# Sequence changes in a minibinder against a GrlR family protein

The target, a GrlR family regulatory protein from Enterobacterales: MIDGLYSVFFQSNTSGFGVGANIGSGVVTAKDNAINGGDFAFFYQGRIEGERLRLHVKQFNAQGTSVFGGLNDFFLNLVVHEQATGQYVLDGTMEGQAQLNLRVVAHKISELVA

The 72-residue starting binder: MSFTPEFLQLLAQFQQELVQALKNGDLKRAEEVLAIYEEKFRQLLGYDTEESRRAIKAIMDGGRDFVDFVVN

In silico complex, binder last:
């Protein structure tokens, strides 16, 4: 992914974790293939290697739940698909639970502060 | 194009309202949110520079792409 600040929206396939719990949003930075970001309750950290991202998702605020319900510390194995410059779709599964999947829409909205 | 508190707050509000509309299956509301926040971002960032136009387009295209993704 090119360096930048990204607006992200995401949807899981896990309707069984509660009504409307499977859609979320957040903000991430990409810098030299390092991904760091979060939302109001979870942080996300990982590194892109080739076209793949292993993303750590961990709760820091007990008031939120993930798009996978009560799971609060997990890894995602995502594949990065470039749609256009600064526009990506990511998709993949939760590590250890391949039936749980996530798709992400990520758009670069700004340069990073140097 | 700075990370001012006003910009980040508006971005979070846009994301939250769009996500809530999609959770409710309310596509009419989702379209309203897109139109409302496009105007709010224009007011906050201006529209007279290539940089501001590009940022607003990227923010709004991200939202529209996600709406299309959820409904298709």
């Amino acid at each position: 992914m090119i360096d930048g600040l990204y607006s992200v929206f995401f949807q899981s396939n896990t309707s069984g974790f509660g009504v409307g719990a499977n859609i979320g949003s957040g903000v991430v930075t990409a810098k030299d293939n390092a991904i760091n970001g979060g939302d109001f309750a979870f942080f996300y950290q990982g590194r892109i290697e080739g076209e793949r991202l292993r993303l750590h998702v961990k709760q820091f605020n007990a008031q939120g739940t993930s798009v996978f319900g009560g799971l609060n510390d997990f890894f995602l194995n995502l594949v990065v698909h470039e749609q256009a410059t600064g526009q990506y779709v990511l998709d993949g599964t939760m590590e250890g639970q391949a039936q749980l999947n996530l798709r992400v829409v990520a758009h670069k909205i700004s340069e990073l502060v140097a | 194009m700075s990370f001012t508190p006003e910009f980040l707050q508006l971005l979070a509000q846009f994301q939250q309202e769009l996500v809530q509309a999609l959770k409710n299956g309310d596509l009419k509301r989702a379209e309203e949110v897109l139109a409302i926040y496009e105007e709010k971002f224009r007011q906050l960032l201006g529209y007279d520079t290539e940089e501001s136009r590009r940022a607003i387009k990227a923010i709004m295209d991200g939202g529209r792409d996600f709406v299309d993704f959820v409904v298709n």

The site lies mostly on the target's β-strands, where nonpolar Phe9, Ile23, Val105 and Ile109 mix with polar Ser7, Gln11 and His107. The binder meets it with helices 1 and 3 and its N-terminal loop. All structures and effects on binding here come from computation, not experiment. Each trial is compared with the parent sequence, the best design so far.

## F66D

Phe66, in binder helix 3, rests against target Phe9, Phe10, Gln11, Ile23 and Val105. What happens when it becomes aspartate?

Predicted binding is greatly reduced, and the change is dropped. The variant cannot be placed reliably on the target. A short, charged side chain probably suits this largely nonpolar patch poorly.

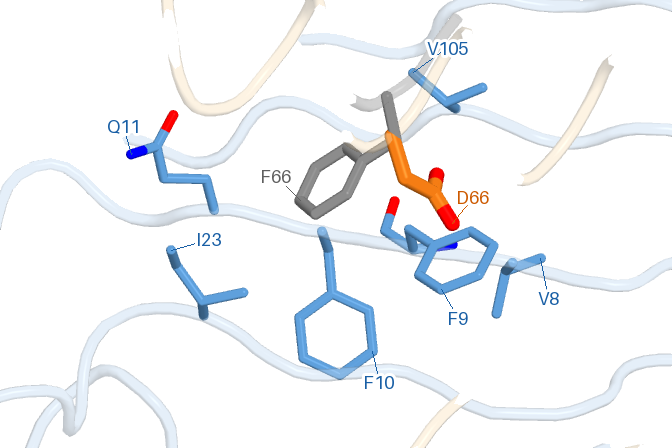
F66D overlaid on the parent pose, with the old side chain gray, the new one orange and target residues, including Phe9, Ile23 and Val105, blue. Here and below, any dashes link polar atoms that lie close in one sampled model; a bond that most other predictions lack is treated as absent in the text.

## Q15L

Gln15, in binder helix 1, hydrogen-bonds to target Ser7 and the Gly26 backbone, and touches Phe9 and Ser25. How does leucine compare?

It is predicted to be strongly deleterious and is not kept. Leu15 touches only target Phe9, and binder Phe7 loses contact with target Ile109. Leucine has no amide, so the missing hydrogen bonds are the likely cost.

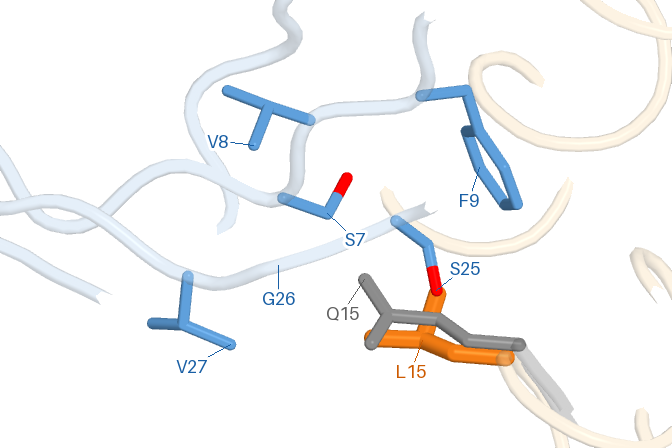
Q15L beside target Ser7, Phe9, Ser25 and Gly26.

## G62H

Gly62, in binder helix 3, hydrogen-bonds through its backbone to target His107. What does a histidine do here?

Predicted binding is sharply reduced, so glycine stays. His62 hydrogen-bonds to target Ser7 and presses against Ser7 to Phe9 and Val105 to His107. Binder Met1 gains a backbone hydrogen bond to target Ser110, but binder Ile59 leaves target Ile109. Despite its new contacts, the ring may wedge the helix away from the strands.

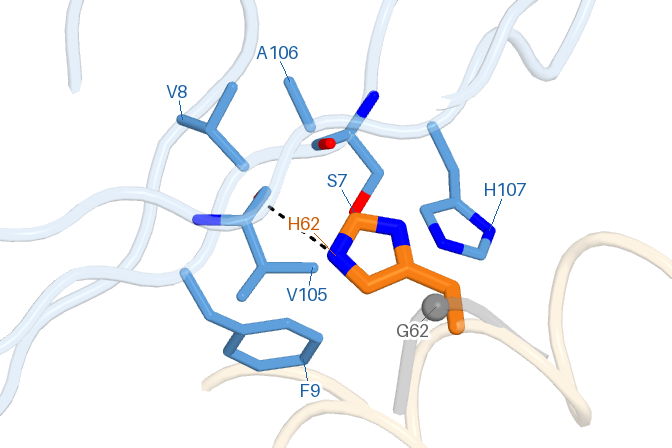
G62H among target Ser7, Phe9, Val105 and His107.

## A55T

Ala55, in binder helix 3, only grazes target Ile109. What follows from making it threonine?

The change is predicted to be beneficial and enters the parent sequence. Thr55 hydrogen-bonds to the backbone of target Ile109, which may help seat the helix. Elsewhere, binder Phe69 reaches target Val89, while binder Leu11 parts from target Ile109.

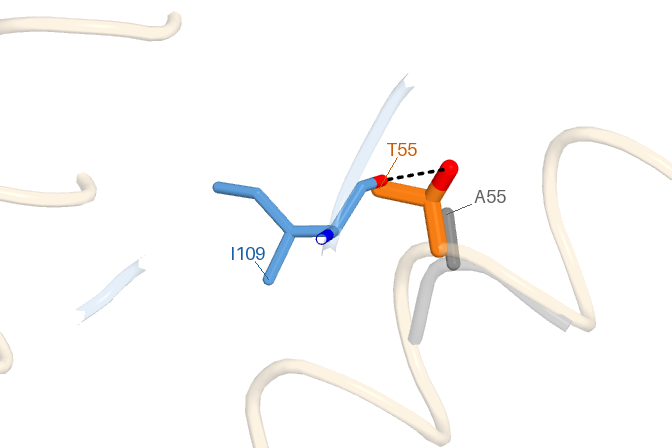
A55T next to target Ile109.

## Q15L with Thr55 present

Binder Gln15 still bonds to target Ser7 and Gly26. How does leucine fare in the new parent sequence?

It is again predicted to be very harmful and is discarded. Leu15 retains only target Phe9, and the bond from binder Thr55 to target Ile109 disappears. The repeat supports the inference that this spot needs glutamine's polar tip.

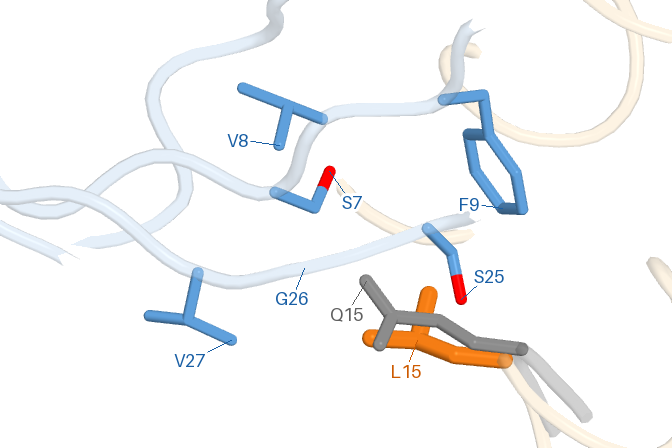
Q15L with target Ser7, Phe9 and Gly26.

## M1S and I59L

Met1, in the binder's N-terminal loop, brushes target Ser110, while Ile59 in helix 3 lies against target Ile109. What if they become serine and leucine, respectively?

Predicted binding is improved, and both changes are carried forward. Ser1 has no lasting contact, Leu59 still meets target Ile109, and binder Phe3 loses a contact with target Ser110. Leucine generally favors helices more than isoleucine does, but the contacts do not explain the gain, and neither change can be credited alone.

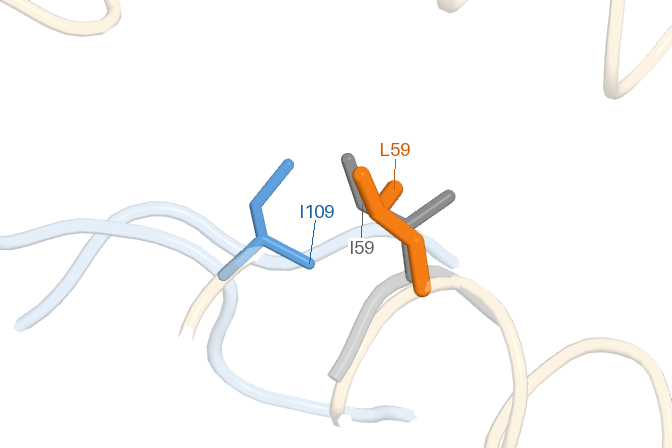
I59L beside target Ile109.

## T55F and G62M

Binder Thr55 bonds to the backbone of target Ile109, and binder Gly62 to target His107. What is the effect of phenylalanine at 55 and methionine at 62?

The pair is predicted to be highly deleterious and is set aside. No dependable binding arrangement emerges. Crowding along helix 3 is plausible, from either change or both.

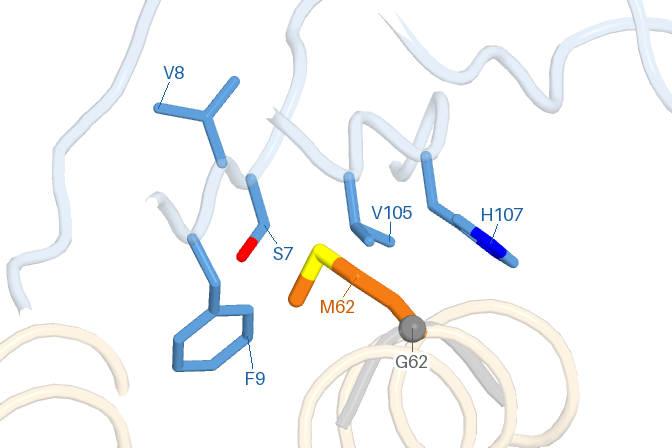
G62M overlaid on the parent pose, near target Ser7, Phe9, Val105 and His107.

## S2E and F7L

Ser2, in the binder's N-terminal loop, hydrogen-bonds to target Ser110, and Phe7 in helix 1 touches target Ile109. How do glutamate at 2 and leucine at 7 perform?

Predicted binding is reduced, so the parent sequence stands. Neither new residue stays in contact with the target, and binder Thr55 loses its bond to target Ile109. This edge of the interface seems to loosen, though the two effects cannot be separated.

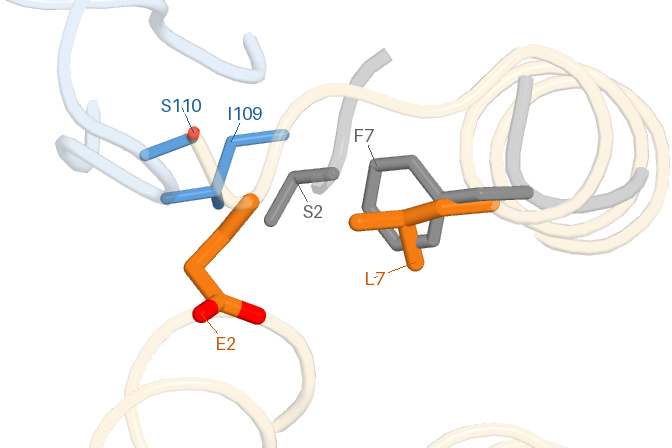
S2E and F7L with target Ile109 and Ser110.

## G62L

Binder Gly62 meets target His107 through its backbone. What happens when leucine replaces it as the only change?

This is predicted to be harmful and is not retained. Leu62 contacts target Ser7, Phe9 and Val105 to His107, but the backbone hydrogen bond is gone. The added packing probably fails to offset the cost of fitting bulk into a narrow gap.

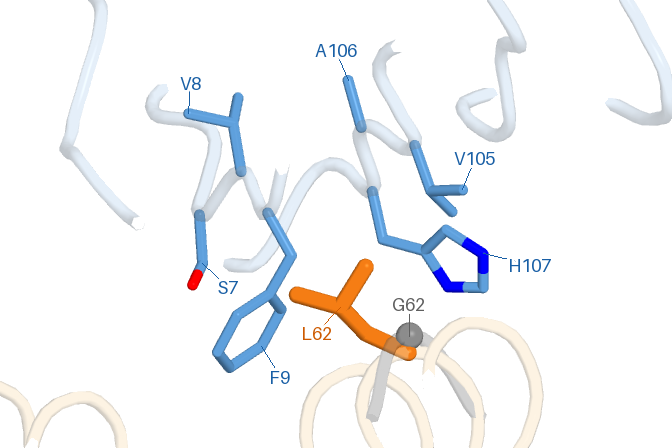
G62L among target Ser7, Phe9, Val105 and His107.

## L18W and D65T

Leu18, in binder helix 1, leans on target Phe9, and Asp65 in helix 3 hydrogen-bonds to target His107. What do tryptophan at 18 and threonine at 65 bring?

Predicted binding is much reduced, and both are dropped. Trp18 still touches target Phe9, Thr65 contacts target Val105 without bonding to His107, and binder Val19 leaves target Gly24. The lost bond, the large ring or both could be responsible.

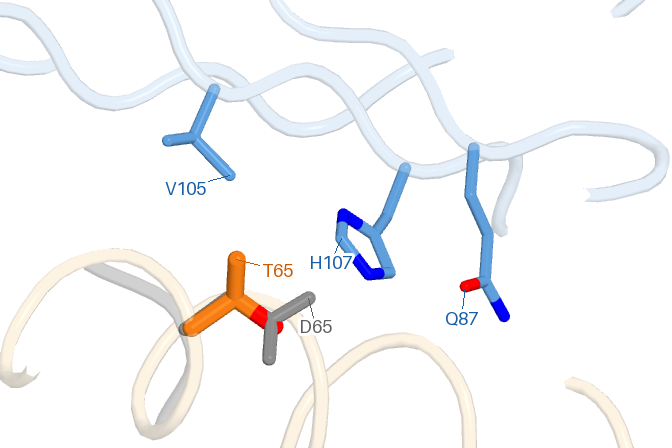
D65T near target Gln87, Val105 and His107.

## T55V and G62N

Binder Thr55 and Gly62 bond to target Ile109 and His107, respectively. What if they become valine and asparagine?

The pair is predicted to be neutral, leaving the parent sequence in place. Val55, lacking a hydroxyl, only skims target Ile109. Asn62 hydrogen-bonds to target Ser7 and the Val105 backbone, and touches Phe9 and His107. A compact polar residue thus appears to fit at 62, although a gain at one position could mask a loss at the other.

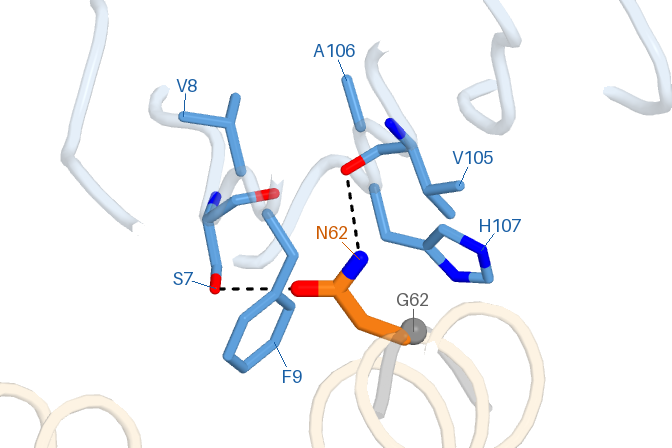
G62N with target Ser7, Phe9, Val105 and His107.

## F3M and V70M

Phe3, in the binder's N-terminal loop, contacts target Leu5 and Val113, while Val70 in helix 3 touches target Ile23. How does methionine fare at both positions?

Predicted binding is essentially unchanged, and neither is adopted. Met3 keeps target Leu5 but loses Val113, while Met70 keeps target Ile23 and adds Gln11. These outer positions may tolerate varied nonpolar side chains, or the effects may cancel.

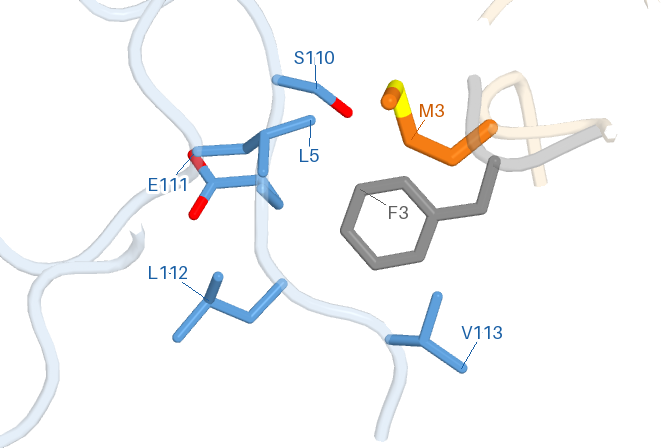
F3M near target Leu5 and Val113.

## Q15T and G62W

Binder Gln15 bonds to target Ser7 and Gly26, and binder Gly62 to target His107. What results from threonine at 15 and tryptophan at 62?

The combination is predicted to be severely harmful and is discarded. Its position on the target is uncertain. Threonine may be too short to reach glutamine's partners and tryptophan too large for the gap, but neither is tested alone.

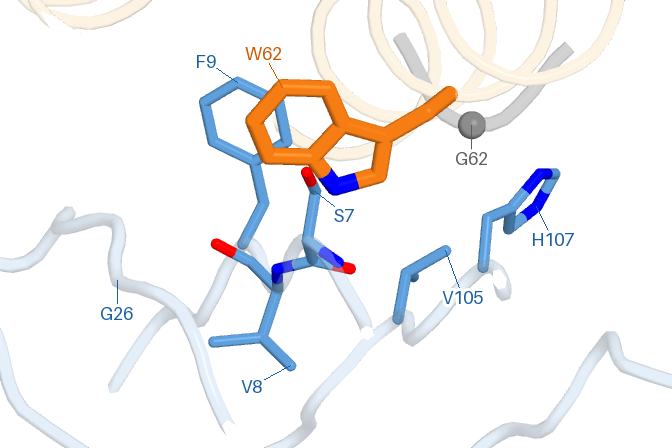
G62W overlaid on the parent pose, with target Ser7, Phe9, Gly26 and His107.

## F69M

Phe69, in binder helix 3, sits against target Val89, Arg103 and Val105. What does methionine do in its place?

The change is predicted to be helpful and joins the parent sequence. Met69 keeps target Arg103 and trades Val89 and Val105 for Phe10 and Gln11. Binder Phe66 meanwhile gives up target Phe10, Gln11 and Val105. The flexible chain may follow this surface better than a rigid ring.

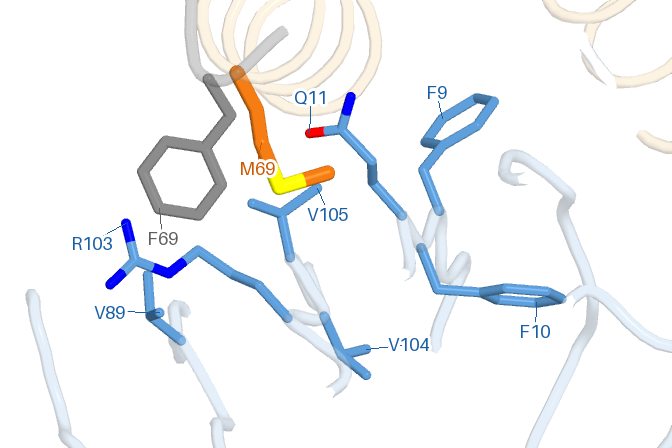
F69M among target Phe10, Gln11, Val89, Arg103 and Val105.

## D61N

Asp61, in binder helix 3, makes glancing contact with target His107. What happens when asparagine removes its charge?

This is predicted to be harmless but offers no clear gain, so aspartate stays. Asn61 only brushes target Gln87 and His107, suggesting that the charge matters little here.

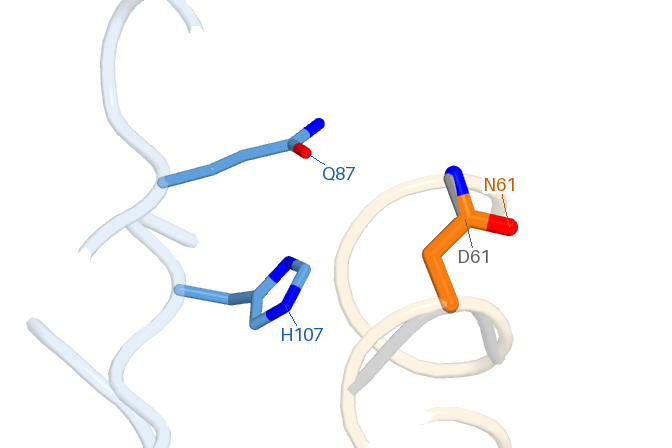
D61N beside target Gln87 and His107.

## F7P

Phe7, early in binder helix 1, rests on target Ile109. How does proline compare?

Predicted binding is about unchanged, and the parent sequence is retained. Pro7 makes no persistent contact, binder Phe3 loses target Val113, and binder Leu11 loses target Ile109. Proline is often tolerated near the start of a helix, and these contacts may contribute little.

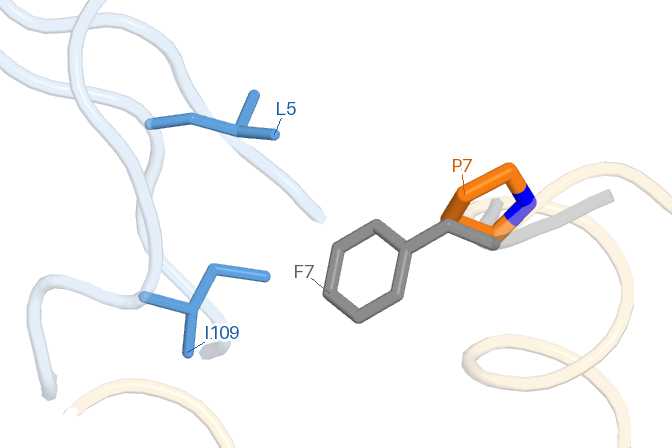
F7P with target Leu5 and Ile109.

## The resulting design

The best design overall carries M1S, A55T, I59L and F69M, and its predicted binding is greatly improved over the start, with a confidently modelled interface.

Its sequence: SSFTPEFLQLLAQFQQELVQALKNGDLKRAEEVLAIYEEKFRQLLGYDTEESRRTIKALMDGGRDFVDMVVN

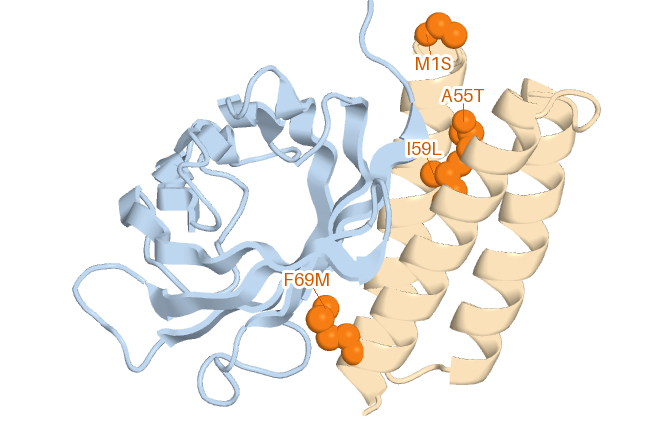
The whole final complex, with the target pale blue, the binder pale orange and side chains that differ from the start as orange spheres.

## What this target wants from a binder

The predictions favor nonpolar packing combined with well-placed hydrogen bonds. The clearest anchors are binder Phe66, a large hydrophobic residue over target Phe9 and Ile23, and binder Gln15, whose amide reaches target Ser7 and Gly26. Along binder helix 3, they favor threonine at 55 for the backbone of target Ile109 and flexible methionine at 69. An aliphatic residue at 59 and aspartate at 65 also look suitable, though the evidence comes from paired changes.

Binder position 62 fares best as glycine, with asparagine a possible alternative, while positions 3, 7, 61 and 70 appear more forgiving. The predictions argue against bulk at 62, aspartate at 66 and losing the amide at 15, and added contacts alone do not ensure better predicted binding.